Designing a nanobody against a thioredoxin family protein

The binder, a nanobody, covers a surface of helices and neighbouring loops on a thioredoxin family protein from Actinomycetes. All structures and binding effects described here are computed; none come from measurements.

Target sequence: MQQQTLRDLGVDPGSRVTLLQFSSAFCAPCRATRRVLAGVAAMVDGVEHLEVDAESHLDAVRALDVTGTPTTLIVAGGEVVQRAGGVPTRAQVLAAVAKTLESA

Starting binder: EVQLVESGGGLVQAGGSLRLSCAASGFIFSNLVVTWYRQAPGKEREWVAAILPGGGTIYADSVKGRFTISRDNSKNTVYLQMNSLKPEDTAVYYCNVFDERSFDPEADYWGQGTQVTVSS

A model of the two together, with the target as the first chain:
């Protein structure tokens, strides 16, 4: 179920790590999160950033147990391997990416 | 006043090794995320490797297994050991730092770069 939901959202199965962000329209912290995640994805090869509007994807929100915005899911191998609410720092995202790549 | 100085570049034959250094001054070094990038003529700058304050490392696929990033906090220096060099590794190598615990955690700093040339 989660694998198909992730694919339906556009997660590229060829990416080593996907930074999957759930956002809403009235969410200044979501804009800050976008900048951080997009920056890391541009920096590290094989990392993609995918931003999803939570209000237009309620089935995915329910299926992935997303409880607020911004929420970041770290996806590798078709699975959610880590999640966090709120606005991360670049170093926090890089640490999560490093850990995910080591576990592969 | 902050300063980053790369060194250790040069001309080497394919299969050879070089060790690059990035010496940082004016920073709280133990807080730094240090990243190596490279840029070949006519190409976009590409990320090579990063080392985190906690010692975690990340490598681009093209260099994994051949390059090793390390840090020596007593010398305020990050190293990039480059083994099994190939002609496609030819580029100017830059170090980049940021300190997420500083007043401006989004500010990045770049060195001037050091040339690495790998002949076939």
């Amino acid at each position: 179920m989660q694998q198909q939901t992730l694919r339906d959202l556009g997660v590229d199965p060829g990416s080593r790590v996907t930074l999957l962000q759930f956002s809403s329209a009235f969410c200044a912290p979501c804009r800050a999160t976008r900048r951080v995640l997009a920056g890391v994805a541009a920096m590290v090869d094989g990392v993609e950033h995918l931003e999803v509007d939570a209000e237009s994807h309620l089935d995915a929100v329910r299926a992935l147990d997303v409880t607020g915005t911004p929420t970041t899911l770290i996806v590798a191998g078709g699975e959610v391997v880590q999640r966090a609410g709120g606005v991360p720092t670049r170093a926090q995202v890089l640490a999560a990416v490093a850990k995910t790549l080591e576990s592969a | 006043e902050v300063q980053l100085v790369e060194s250790g570049g040069g001309l080497v034959q394919a299969g050879g090794s070089l060790r690059l250094s990035c010496a940082a001054s004016g920073f709280i070094f133990s807080n730094l995320v240090v990243t190596w990038y490279r840029q070949a003529p006519g190409k976009e700058r590409e990320w090579v490797a990063a080392i985190l304050p906690g010692g975690g490392t990340i490598y681009a696929d093209s260099v994994k297994g051949r390059f090793t990033i390390s840090r020596d906090n007593s010398k305020n220096t990050v190293y990039l050991q480059m083994n099994s060099l190939k002609p496609e590794d030819t580029a100017v190598y830059y170090c980049n730092v940021f300190d997420e615990r500083s007043f401006d955690p989004e500010a990045d700093y770049w060195g001037q770069g050091t040339q690495v040339t790998v002949s076939s």

Residues are numbered sequentially along each chain, without an antibody numbering scheme. Every swap is in the binder, and each trial is compared with the reference, the best design so far.

Trial 1. The binder's Asp108, in the CDR3 loop, forms a salt bridge with target Arg90. Is D108E predicted to weaken or strengthen binding?

Result: It weakens it greatly, and no reliable complex emerges. Glutamate keeps the charge but is one carbon longer, so the bridge probably depends on exact reach.

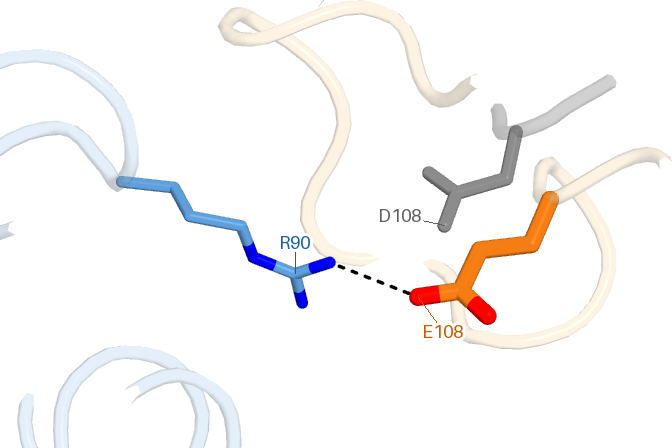
D108E beside target Arg90, with the old side chain gray, the new one orange and target residues blue. These views use one predicted model apiece and draw its polar contacts as dashes; the text follows the consensus of the predictions, so the two can differ.

Trial 2. Leu52, in CDR2, rests against Leu94 and Ala95 on a target helix. Does L52F disrupt the modelled association?

Result: Yes, and the binder's placement becomes uncertain. Phenylalanine is also hydrophobic, but its rigid ring may fit this spot poorly.

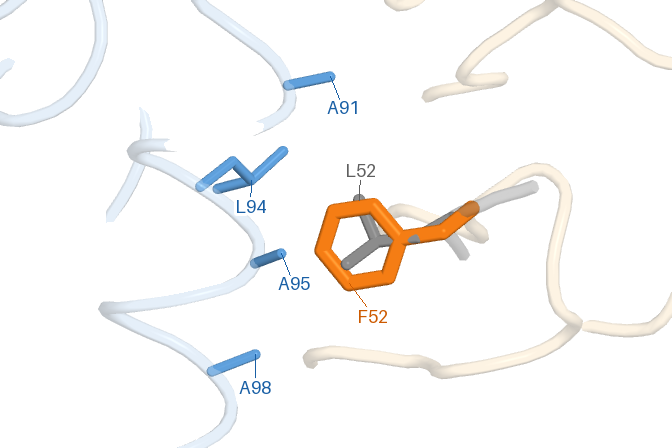
L52F near target Ala91, Leu94, Ala95 and Ala98.

Trial 3. Ala107, in CDR3, only grazes target Arg90. Is predicted binding impaired by A107E?

Result: Not at all; it is greatly enhanced, and this variant becomes the reference. Glu107 makes no lasting target contact itself. Elsewhere, binder Glu100 gains a backbone hydrogen bond to target Thr89 and binder Ser102 gains hydrogen bonds to Arg90, while binder Phe98 leaves Leu94. The benefit seems indirect, perhaps through a better-seated CDR3.

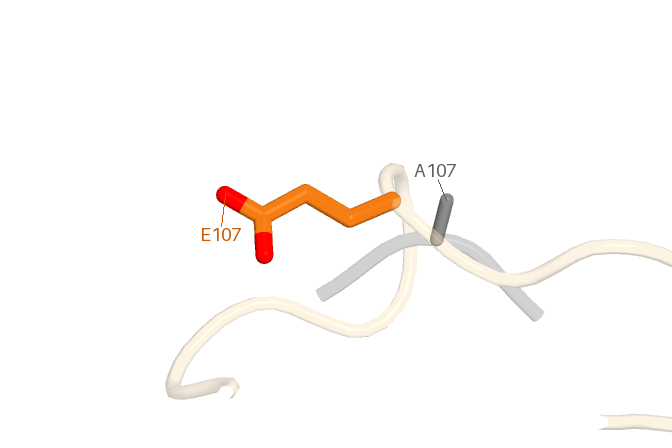
A107E, with no target residue close enough to draw.

Trial 4. In CDR3, Phe98 lies against target Arg90 and Asp108 pairs with its charge. Does the F98Q, D108Y variant weaken or strengthen the computed association?

Result: It weakens it sharply, leaving no dependable pose. An aromatic contact and a negative partner for the arginine go together, so either loss could be responsible.

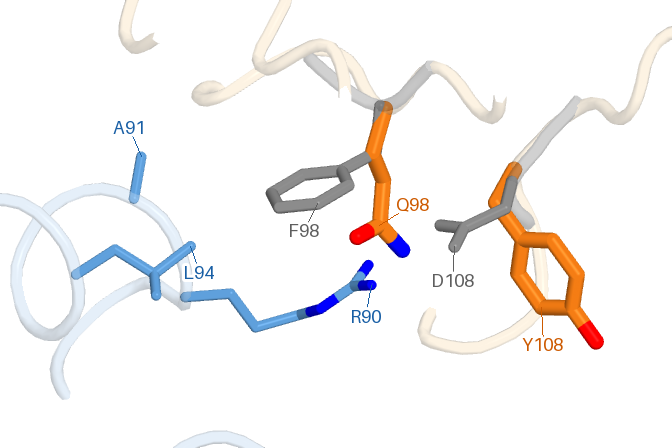
F98Q and D108Y, laid onto the reference pose, near target Arg90, Ala91 and Leu94.

Trial 5. Ile58, in CDR2, touches target Leu94 and Ala98, while Phe103, in CDR3, covers target Val36, Val87, Pro88 and Thr89. Should I58L with F103Y weaken or strengthen predicted binding?

Result: The pair strengthens it, and both swaps enter the reference. Tyr103 covers the same patch, while Leu58 keeps its position's contacts and adds target Val97. Fuller hydrophobic packing is a plausible cause, though this trial cannot separate the swaps.

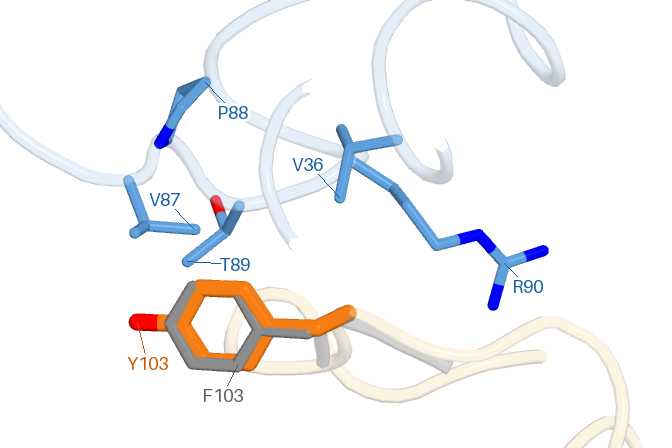
F103Y among target Val36, Val87, Pro88, Thr89 and Arg90.

Trial 6. Val33, in CDR1, sits against target Ala91, and Arg101, in CDR3, brushes target Thr89. Do V33P and R101Y disrupt the predicted association?

Result: Yes, severely. Pro33 still meets Ala91, but Tyr101 has no stable contact. Binder Phe98 gains packing, yet Leu58 loses target Val97, and the backbone hydrogen bonds from binder Glu100 and Ser102 disappear. Extra packing apparently cannot make up for a displaced CDR3.

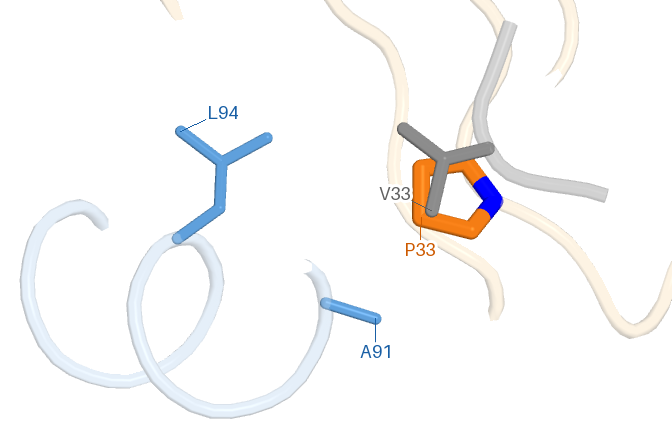
V33P near target Ala91 and Leu94.

Trial 7. Binder Leu52 and Tyr103 occupy their hydrophobic patches, and Gly55 has no regular contact. Binder Asp104 forms a salt bridge with target Arg35 and a backbone hydrogen bond to Arg90. Is modelled binding impaired by L52A, G55D, Y103P and D104E?

Result: Yes, heavily, with no trustworthy pose. Shrinking the side chains at 52 and 103 plausibly strips away needed packing, but no single swap can be blamed.

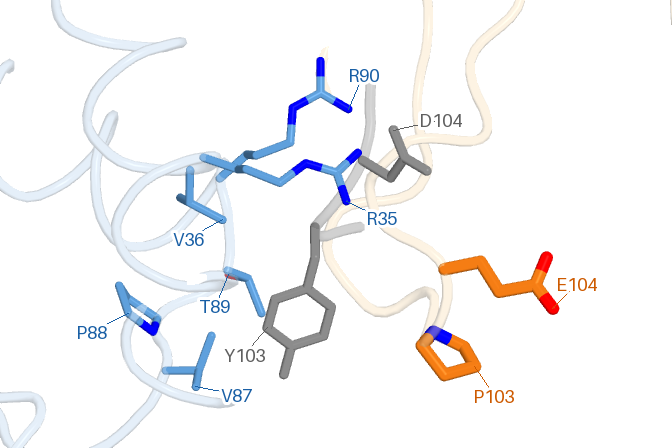
Y103P and D104E, laid onto the reference pose, near target Arg35, Val36 and Val87 through Arg90.

Trial 8. Binder Leu52 contacts target Leu94 and Ala95, and binder Phe98 contacts Arg90. Does the L52N, F98Q variant weaken or strengthen the predicted association?

Result: It weakens it greatly, and the model finds no convincing complex. Polar amides are probably poor substitutes for these nonpolar surfaces.

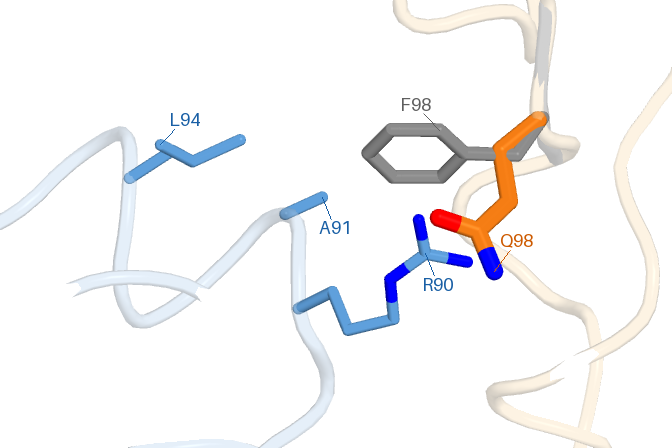
F98Q, laid onto the reference pose, near target Arg90, Ala91 and Leu94.

Trial 9. Binder Leu52 and Phe98 start from those same contacts. Are L52H and F98W expected to weaken or strengthen binding?

Result: They weaken it sharply, and the pose is unresolved. Histidine brings a polar ring and tryptophan extra bulk; either may spoil the fit.

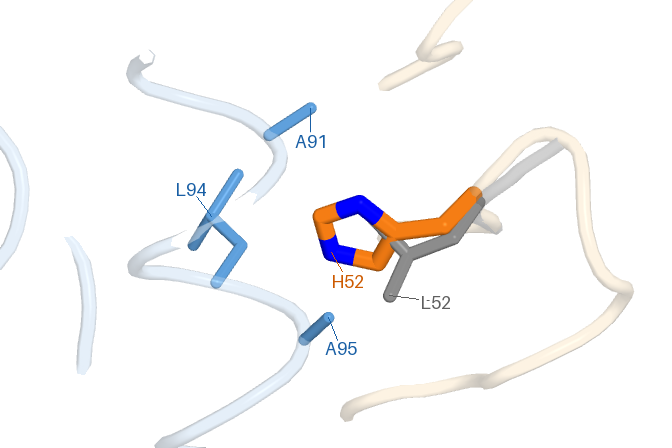
L52H, laid onto the reference pose, near target Ala91, Leu94 and Ala95.

Trial 10. Binder Leu58 nestles against target Leu94, Val97 and Ala98. Does L58E disrupt the computed association?

Result: Yes, severely, leaving no reliable placement. A carboxylate would have to shed water to enter this hydrophobic patch, which is probably too costly.

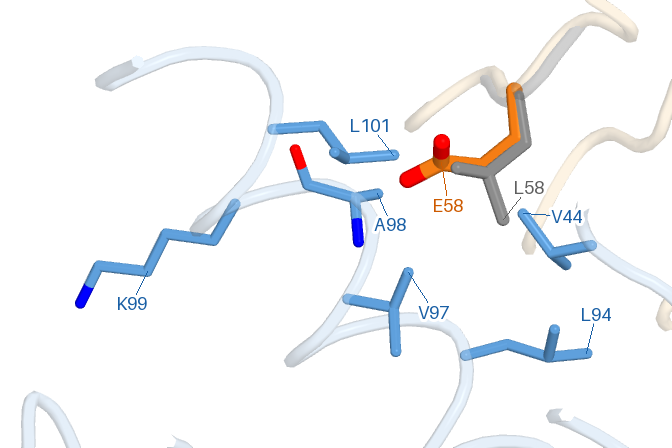
L58E, laid onto the reference pose, near target Val44, Leu94, Val97, Ala98, Lys99 and Leu101.

Trial 11. Binder Leu52 lies on target Leu94 and Ala95. Is predicted binding impaired by L52W?

Result: Yes, greatly. Trp52 keeps those contacts and reaches target Ala98, but binder Val33 loses Ala91 and binder Leu58 loses Leu94 and Val97. The large ring seems to prop its neighbours off the helix.

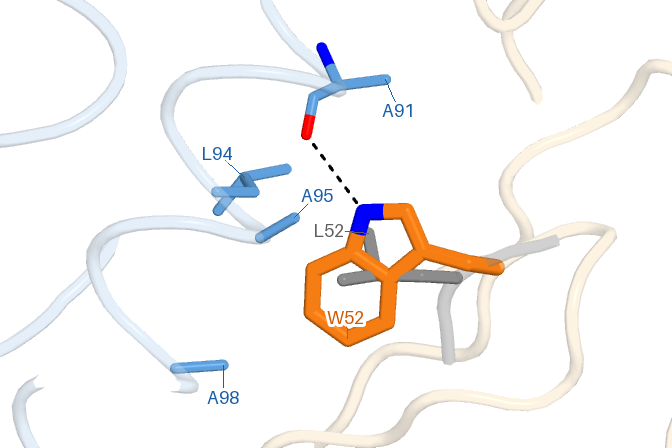
L52W against target Ala91, Leu94, Ala95 and Ala98.

Trial 12. Binder Asn31 and Gly54 make no persistent contact, Arg101 skims target Thr89, and Asp104 engages target Arg35 and Arg90. Does the N31R, G54D, R101D, D104S variant weaken or strengthen the modelled association?

Result: It strengthens it, and all four swaps join the reference. Arg31 stays free, while Asp54 and Asp101 lightly touch target Ala95 and Thr89, respectively. Ser104 keeps the backbone hydrogen bond to Arg90 but gives up the Arg35 salt bridge, which appears dispensable here. These contacts do not explain the gain.

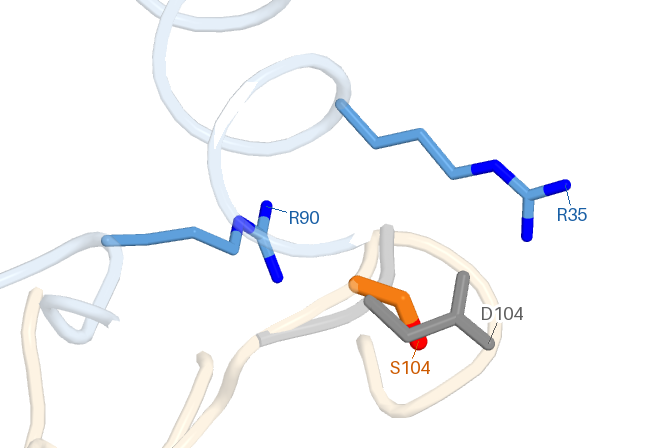
D104S near target Arg35 and Arg90.

Trial 13. Binder Leu58 now also touches target Val44, Tyr103 covers its patch, and binder Pro105 and Asp108 meet target Arg90. Do L58M, Y103H, P105I and D108S weaken or strengthen predicted binding?

Result: They weaken it greatly, with no credible pose. The salt-bridging charge goes and several packing residues change at once, so the cause cannot be singled out.

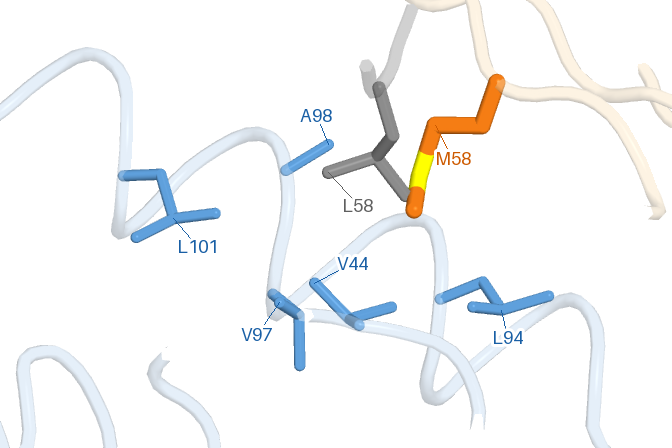
L58M near target Val44, Leu94, Val97, Ala98 and Leu101.

Trial 14. Binder Tyr103 rests on target Val36, Val87, Pro88 and Thr89. Does Y103F disrupt the predicted association?

Result: No, it is about the same, and the reference keeps tyrosine. Phenylalanine makes the same contacts, so the hydroxyl seems unimportant. This hints that I58L drove the gain in trial 5, although the surrounding sequence has since changed.

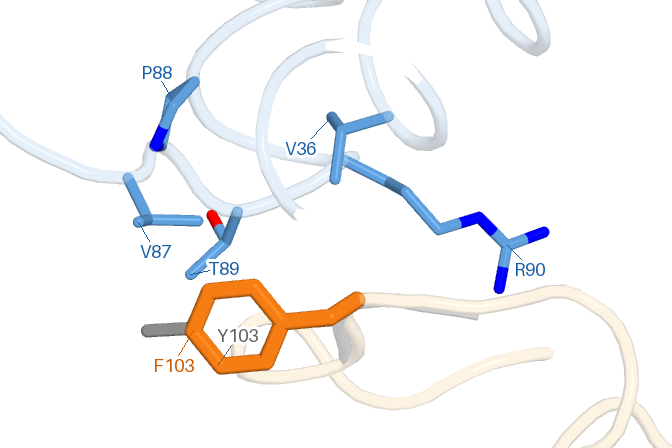
Y103F among target Val36, Val87, Pro88, Thr89 and Arg90.

Trial 15. Binder Val33 touches target Ala91, Asp101 grazes Thr89, Ser102 hydrogen-bonds to Arg90, and Tyr103 fills its patch. Is computed binding impaired by V33I, D101Y, S102T and Y103R?

Result: Yes, heavily. Ile33 adds target Arg90 and Leu94, and Tyr101 still grazes Thr89, but Thr102 and Arg103 lose steady contact. Binder Glu100 shifts its hydrogen bonding to Arg90, and Ser104 loses its bond there. The CDR3 tip appears to come loose, which likely outweighs the added packing.

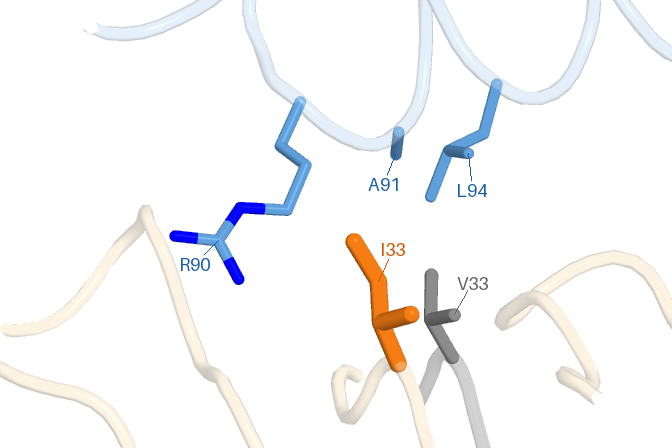
V33I near target Arg90, Ala91 and Leu94.

Trial 16. Binder Leu52 meets target Leu94 and Ala95, while binder Phe98, Pro105 and Asp108 surround Arg90. Does the L52I, F98Y, P105Q, D108M variant weaken or strengthen the expected association?

Result: It weakens it sharply, and no firm pose remains. Losing the negative charge beside Arg90 is one likely contributor; the milder swaps cannot be judged separately.

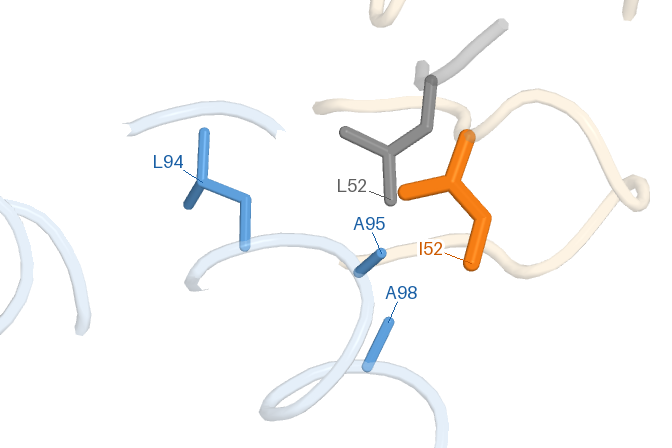
L52I near target Leu94, Ala95 and Ala98.

Trial 17. Binder Val33 and Leu52 share the target helix, at Ala91 and at Leu94 and Ala95. Are V33I and L52P predicted to weaken or strengthen binding?

Result: They weaken it greatly, without a dependable complex. Proline lacks leucine's reach and may distort CDR2, though Ile33 could also contribute.

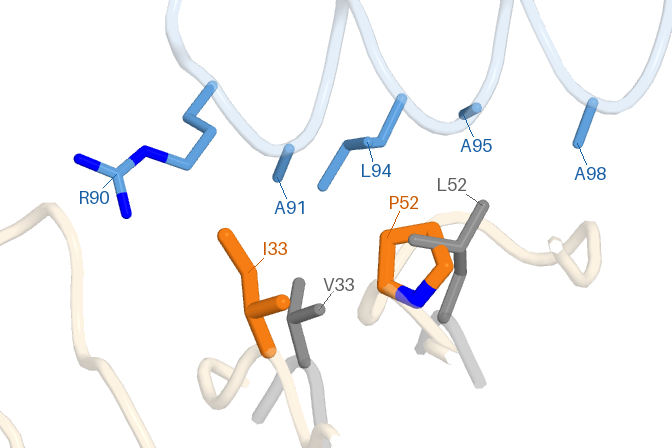
L52P and V33I near target Arg90, Ala91, Leu94, Ala95 and Ala98.

The best design overall is the reference from trial 12, carrying N31R, G54D, I58L, R101D, F103Y, D104S and A107E. It has a confidently modelled interface and is predicted to bind far better than the start.

Final binder: EVQLVESGGGLVQAGGSLRLSCAASGFIFSRLVVTWYRQAPGKEREWVAAILPDGGTLYADSVKGRFTISRDNSKNTVYLQMNSLKPEDTAVYYCNVFDEDSYSPEEDYWGQGTQVTVSS

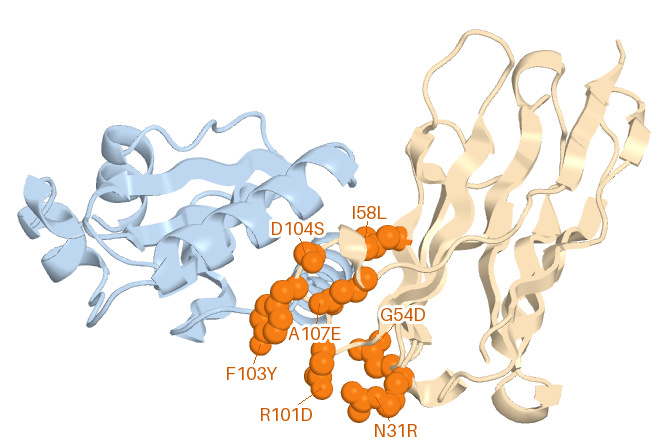
The final complex, target pale blue and binder pale orange, with side chains that differ from the start as orange spheres.

What does this target want from a binder? The predictions favor a CDR3 built around target Arg90: a short acidic Asp108 for the salt bridge, Phe98 and Pro105 for packing, and hydrogen bonds from Ser102 and the backbone at 104. Binder Glu100 holds neighbouring Thr89, and Glu107 seems to help indirectly. Binder position 103 suits phenylalanine or tyrosine over target Val36 and Val87 through Thr89.

Along the target helix from Ala91 to Ala98, the predictions favor modest aliphatic side chains: binder Val33, Leu52 and Leu58. Framework Trp47 on target Met43 and Val44, and Asp61 paired with target Arg16, complete the interface but go untested. The models argue against bulky rings at binder position 52, a negative charge at 58, a longer acid at 108, and new contacts gained at the expense of existing packing or CDR3 hydrogen bonds.